Student: The target is an AMP-dependent synthetase/ligase domain-containing protein from Alphaproteobacteria.

Target sequence: MEGFLTLEPEIAQAMAYGDKRPHLVAVVVPDAEYAMDWAEANGKPKNFAKLLADPHFEDMIRAAVNRVNAKLSNIEKVRRFLIADAPFTVDNGLMTPTLKVKRHKIIDIYGERLEGLY

Starting minibinder: DEEERREELEALDAIIEIYRNQLKHIERFLKGPPGDSASPAEIPKLRFVLRILKIKLRRLEERRERVERQ

Predicted structure:
Amino acid sequence: MEGFLTLEPEIAQAMAYGDKRPHLVAVVVPDAEYAMDWAEANGKPKNFAKLLADPHFEDMIRAAVNRVNAKLSNIEKVRRFLIADAPFTVDNGLMTPTLKVKRHKIIDIYGERLEGLY
Amino acid sequence: DEEERREELEALDAIIEIYRNQLKHIERFLKGPPGDSASPAEIPKLRFVLRILKIKLRRLEERRERVERQ
Repeated sequence: MEGFLTLEPEIAQAMAYGDKRPHLVAVVVPDAEYAMDWAEANGKPKNFAKLLADPHFEDMIRAAVNRVNAKLSNIEKVRRFLIADAPFTVDNGLMTPTLKVKRHKIIDIYGERLEGLY
Repeated sequence: DEEERREELEALDAIIEIYRNQLKHIERFLKGPPGDSASPAEIPKLRFVLRILKIKLRRLEERRERVERQ
């Protein structure tokens, strides 16, 4: 569930996908400050595009997702995820001023990739 | 080295700009005219989130200053 994902310090925003499926997938936005600290601690470039392509960075995000999954039933688990290309903002049309993600807009961008995770 | 420092400053500038713009949108929504602003029920949550975003922004700005001075 999205609320549980964003309680993890590694994850700033998330959208779960896959209603009526045996499990969920998600698009995840990492926390920028956490990502910069992680990059420094692990000798990685402090460059978000490079971090998004790094399998060790992905493993770090996966560990956060796995902690959340441990609290959930099988149909609630996020089994696979992708990391968003950019944060969801009011300016890019993916978030409202009340800080709700715009699901249909996010699906317009990421829906094909989310379906590919099944 | 100097290229890595430049890359870090560019990344920090981008995320700081995003946070500043998000704060601006929330502040405008809180203080907007009736019918184009936050409802009374929305105000406490938005003020709480605004406070959290300001703290995060301050931390990022402080980090940028430290990197710039290196």

All structures and binding effects here are computed predictions, untested by experiment.

What does K45Q do in the first trial?

Tutor: It is predicted to be harmless, and the starting design remains the baseline. Neither lysine nor glutamine at this site in the binder's second helix keeps a steady contact with the target.

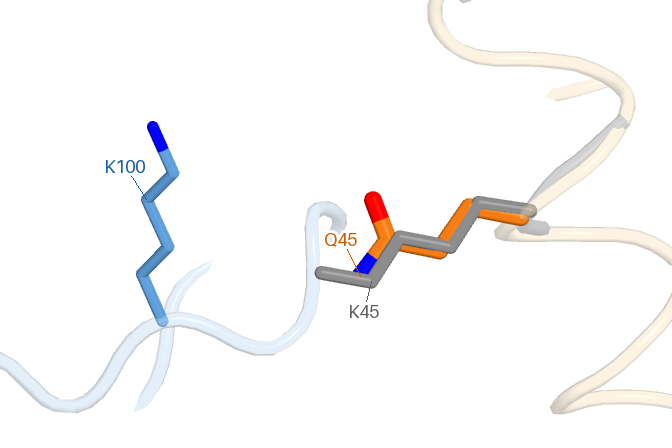
K45Q near target Lys100, with the old side chain gray, the new one orange and the target blue. Throughout, dashed lines are the polar contacts of just the one model drawn; some don't hold up in repeat predictions, and the text doesn't count them.

Student: What about E8Q, Q22L, H25R and L46F together?

Tutor: They score far below the baseline. Binder Glu8 had a salt bridge to target Lys46, while binder Gln22 and His25 hydrogen-bonded to the target's Val90 backbone and Asp91, respectively. Binder Leu46 rested against target Thr98. The variant cannot be placed reliably, so its contacts are unknown.

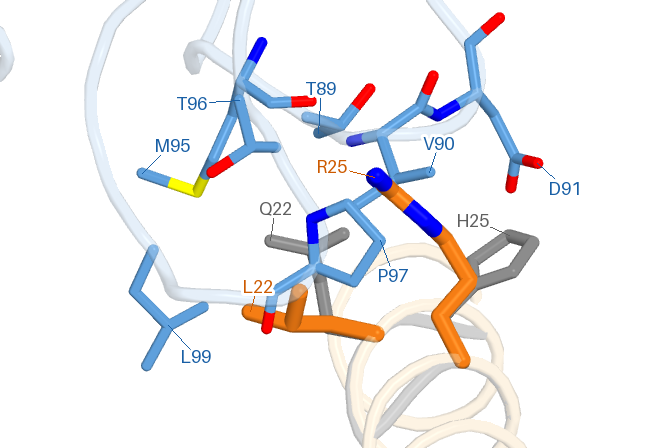
Q22L and H25R overlaid on the baseline pose, near target Thr89, Val90 and Asp91.

Student: And E7Q, E8W, Q22I and H25I?

Tutor: These are predicted to impair binding severely, with no dependable placement. All lie in the binder's first helix. They remove the acids that paired with target Lys50 and Lys46, along with the hydrogen-bonding groups at binder positions 22 and 25. Any of these losses could matter.

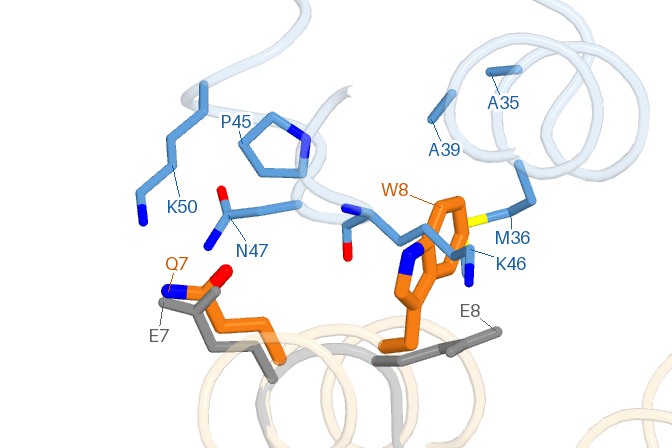
E8W and E7Q overlaid on the baseline pose, near target Lys46, Asn47 and Lys50.

Student: How do H25Y, F29Y and R63Y fare?

Tutor: The modelled interaction gets much weaker, and its geometry is uncertain. Binder Arg63 formed salt bridges with target Asp37 and Glu40, which neutral tyrosine cannot reproduce. But binder His25 changes too, as does Phe29, which lay against target Pro97 and Thr98, so the cause is unresolved.

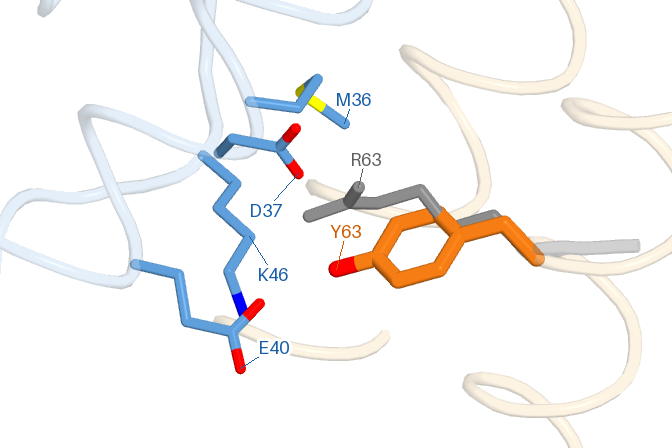
R63Y overlaid on the baseline pose, beside target Met36, Asp37, Glu40 and Lys46.

Student: What happens with A11M?

Tutor: It is predicted to be helpful and becomes the baseline. In the binder's first helix, Ala11 reached only target Phe48. Methionine also reaches target Met36, Lys46 and Asn47, so its long, flexible, nonpolar side chain probably fills space that alanine left empty. Elsewhere, binder Lys56 gains a salt bridge to target Glu33, and binder Gln22 shifts from target Thr89 and Val90 toward Met95.

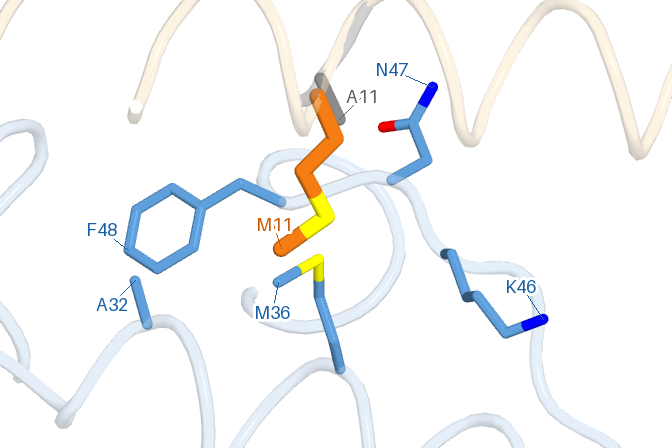
A11M among target Ala32, Met36, Lys46, Asn47 and Phe48.

Student: What follows from M11D, Q22V, L46I and K56H?

Tutor: This variant is predicted to bind far more weakly and has no trustworthy placement. Aspartate puts a short, charged group where binder Met11 met nonpolar surface, and histidine is unlikely to preserve binder Lys56's salt bridge. Both are plausible costs, inseparable from the changes at positions 22 and 46.

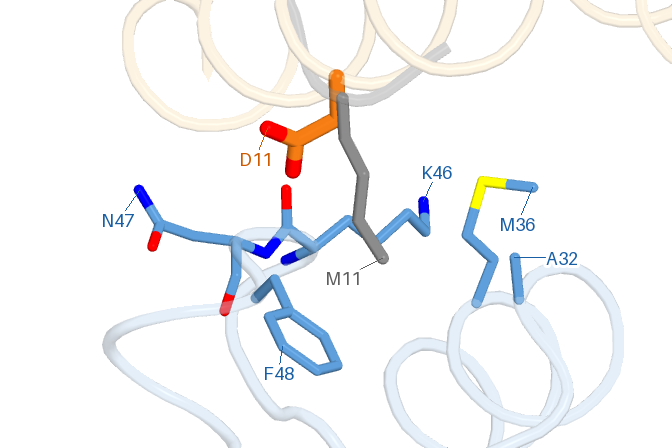
M11D overlaid on the baseline pose, near target Met36 and Phe48.

Student: And I43V alone?

Tutor: It scores about level with the baseline, which stays. Position 43 in the binder's second helix has no lasting target contact with either side chain.

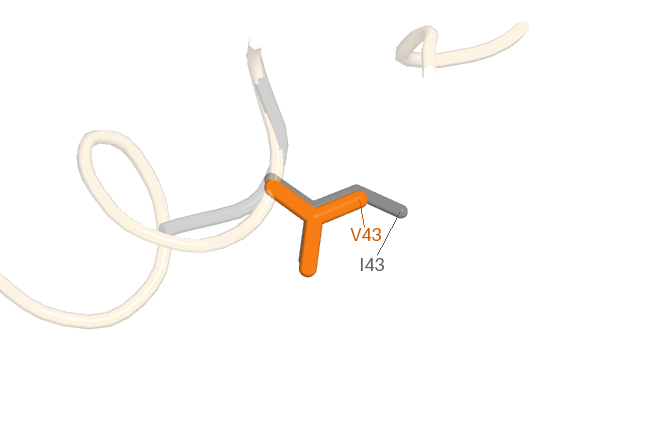
I43V, with no target residue close enough to draw.

Student: How about E7T, Y19V, Q22E and K45I?

Tutor: The set is predicted to be very harmful. Binder Glu7 hydrogen-bonded to target Asn47 and paired with Lys50, whereas the shorter, neutral threonine only leans against Asn47. Binder residue 22 keeps target Met95 but loses Leu99, and binder Lys56 loses its salt bridge. These losses may add up.

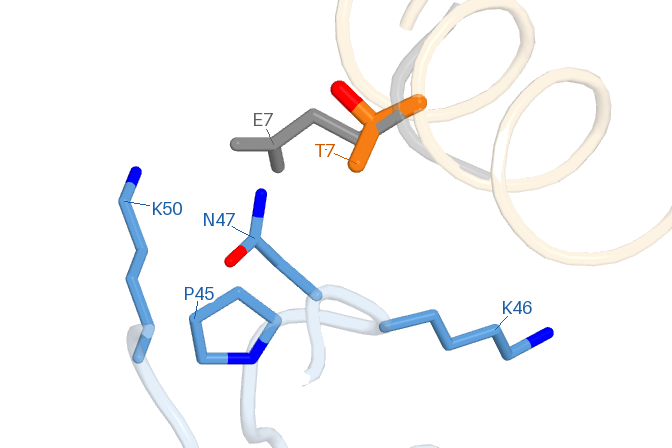
E7T near target Lys46, Asn47 and Lys50.

Student: What do E7W, E8D, I18R and Y19E do?

Tutor: They score far below the baseline. Binder Trp7 merely grazes target Lys46, giving up glutamate's polar bonds. Binder Asp8 retains the salt bridge to Lys46, and binder Arg18 still meets target Pro87. Position 7 is therefore a suspect, though binder Asn21 also loses its hydrogen bond to target Asp91.

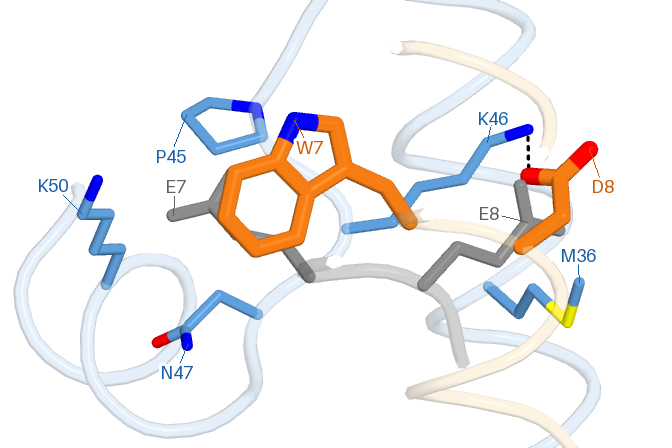
E8D and E7W near target Met36, Lys46, Asn47 and Lys50.

Student: What about K45R?

Tutor: Predicted binding is essentially unchanged, so the baseline stays. Binder Lys45 only brushed target Thr98. Arginine hydrogen-bonds to that residue's backbone but brings its positive charge close to target Lys100. Binder Glu42 gains a salt bridge to Lys100, while binder Phe29 loses target Pro97. The gains and losses may cancel.

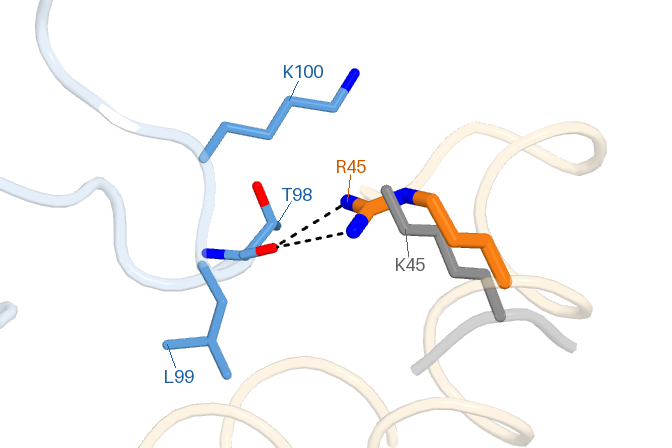
K45R beside target Thr98, Leu99 and Lys100.

Student: And I18V, F48S and E62A?

Tutor: The modelled interaction gets stronger, making this the baseline. Binder Val18 rests against target Pro87 as isoleucine did, and binder positions 48 and 62 have no steady target contact before or after. The contacts don't explain the gain.

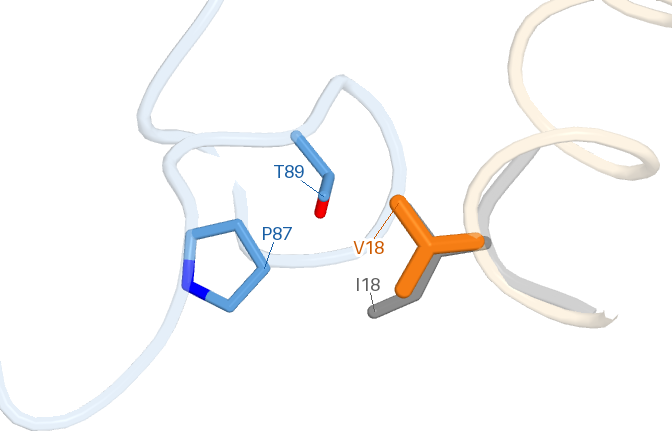
I18V near target Pro87 and Thr89.

Student: What comes of E3Q, L12I, N21S and S37N?

Tutor: They are predicted to improve binding and are carried forward. Binder Ile12 keeps leucine's contact with target Met36, and binder Ser21 keeps asparagine's hydrogen bond to target Asp91. Binder Gln3 has no steady partner, while Asn37 in the binder's loop just reaches target Lys100. The benefit may be indirect: binder Tyr19 now hydrogen-bonds to target Glu33, and binder Glu42 pairs with Lys100. No single mutation can take the credit.

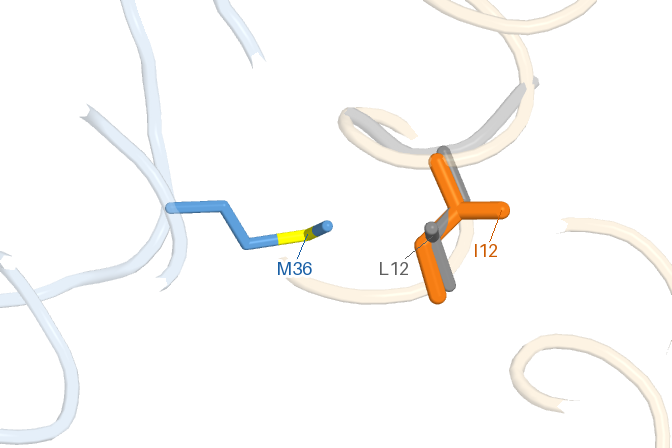
L12I beside target Met36.

Student: How do E7F, E8S and I15V compare?

Tutor: They are predicted to impair binding sharply. Replacing the binder's two glutamates removes the salt bridges to target Lys50 and Lys46. The smaller binder Val15 keeps target Ala32 and Phe48 but loses Met36, as does binder Ile12. Both charge pairing and nonpolar fit appear to suffer.

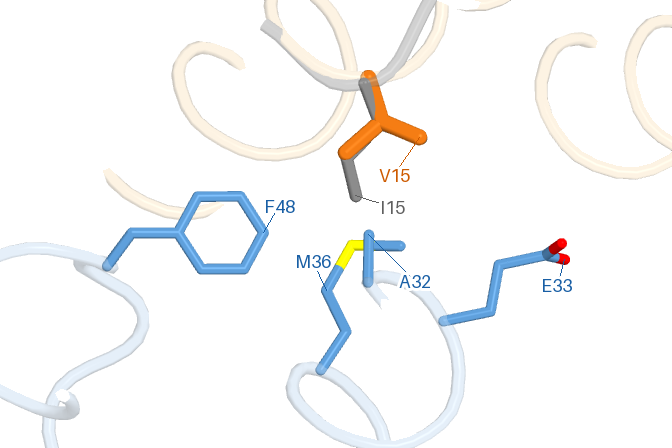
I15V among target Ala32, Glu33, Met36 and Phe48.

Student: What about L23I, H25F, L46S and L60M?

Tutor: This variant scores far below the baseline. Binder Phe25 still lies against target Val90, but its ring cannot hydrogen-bond to Asp91 as histidine did. Binder Leu46 covered target Thr98 and Leu99, whereas the small, polar serine only skims Thr98. Binder Met60 adds a contact with target Met36, apparently too little to compensate.

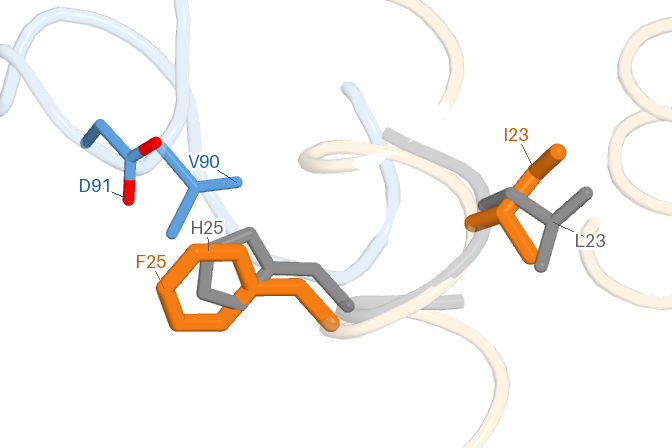
H25F and L23I, with target Val90 and Asp91.

Student: And Q22H?

Tutor: It is predicted to be neutral, leaving the baseline in place. Binder Gln22 had only a glancing contact with target Met95, while histidine settles against both Met95 and Thr89. Added contact does not always bring a predicted gain.

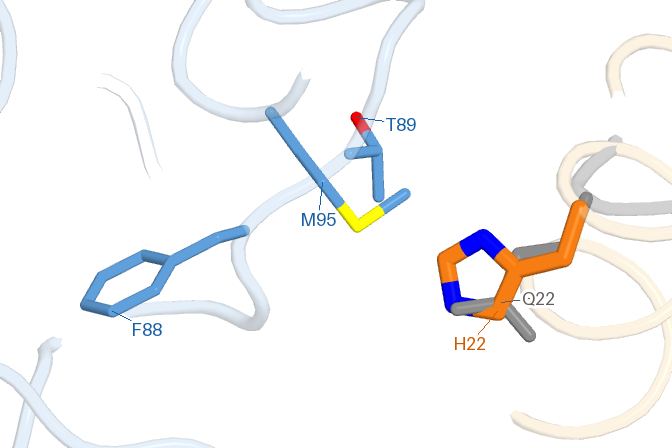
Q22H near target Phe88, Thr89 and Met95.

Student: What happens with I15L, H25T and L46A?

Tutor: The modelled interaction gets much weaker. Binder Leu15 keeps target Ala32 but loses Met36 and Phe48, suggesting that isoleucine's shape matters as well as its size. Binder Thr25 lacks the hydrogen bond to target Asp91, and binder Ala46 no longer reaches target Leu99. Their separate costs are unknown.

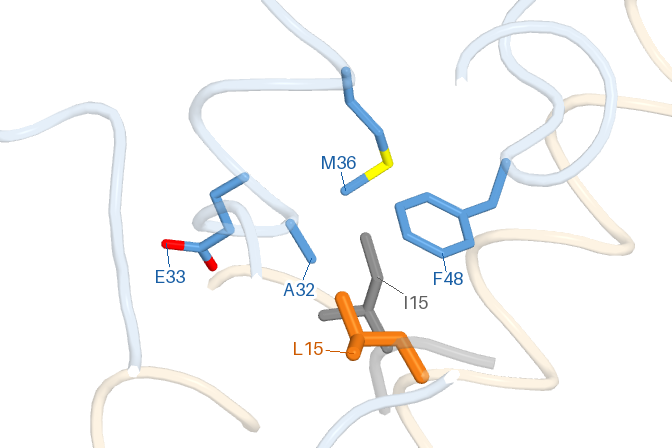
I15L among target Ala32, Glu33, Met36 and Phe48.

Student: Which design is best overall?

Tutor: The one combining A11M with I18V, F48S and E62A, then E3Q, L12I, N21S and S37N. It scores far above the start and has a confidently modelled interface.

Final sequence: DEQERREELEMIDAIIEVYRSQLKHIERFLKGPPGDNASPAEIPKLRSVLRILKIKLRRLEARRERVERQ

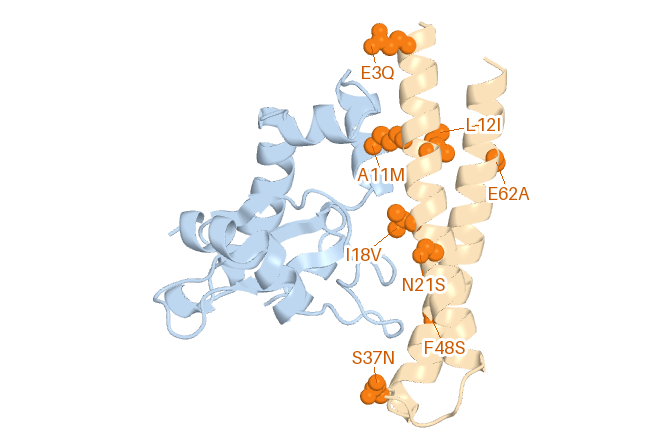
The final complex, with the target pale blue, the binder pale orange and the side chains that differ from the start as orange spheres.

Student: What does this target want from a binder?

Tutor: The predictions favor nonpolar side chains against the target's Ala32, Met36 and Phe48 patch: methionine at binder position 11, the only gain isolated by a single mutation, supported by Ile12 and Ile15. Binder Ile26, Phe29, Leu46 and Val49 cover a second patch, target Pro97 to Leu99.

Around these, the models favor matched polar partners. Binder Glu7 and Glu8 pair with target Lys50 and Lys46, and binder Ser21 and His25 hydrogen-bond to target Asp91. In the binder's second helix, Glu42 meets target Lys100, Lys56 and Arg59 meet target Glu33, and Arg63 meets target Asp37 and Glu40.

Binder positions 22, 43 and 45 tolerate the single mutations tried. The predictions argue against removing the acids at 7 and 8, putting a charge at 11, replacing Ile15 or His25, or shrinking Leu46, although each warning comes from mutations made in combination.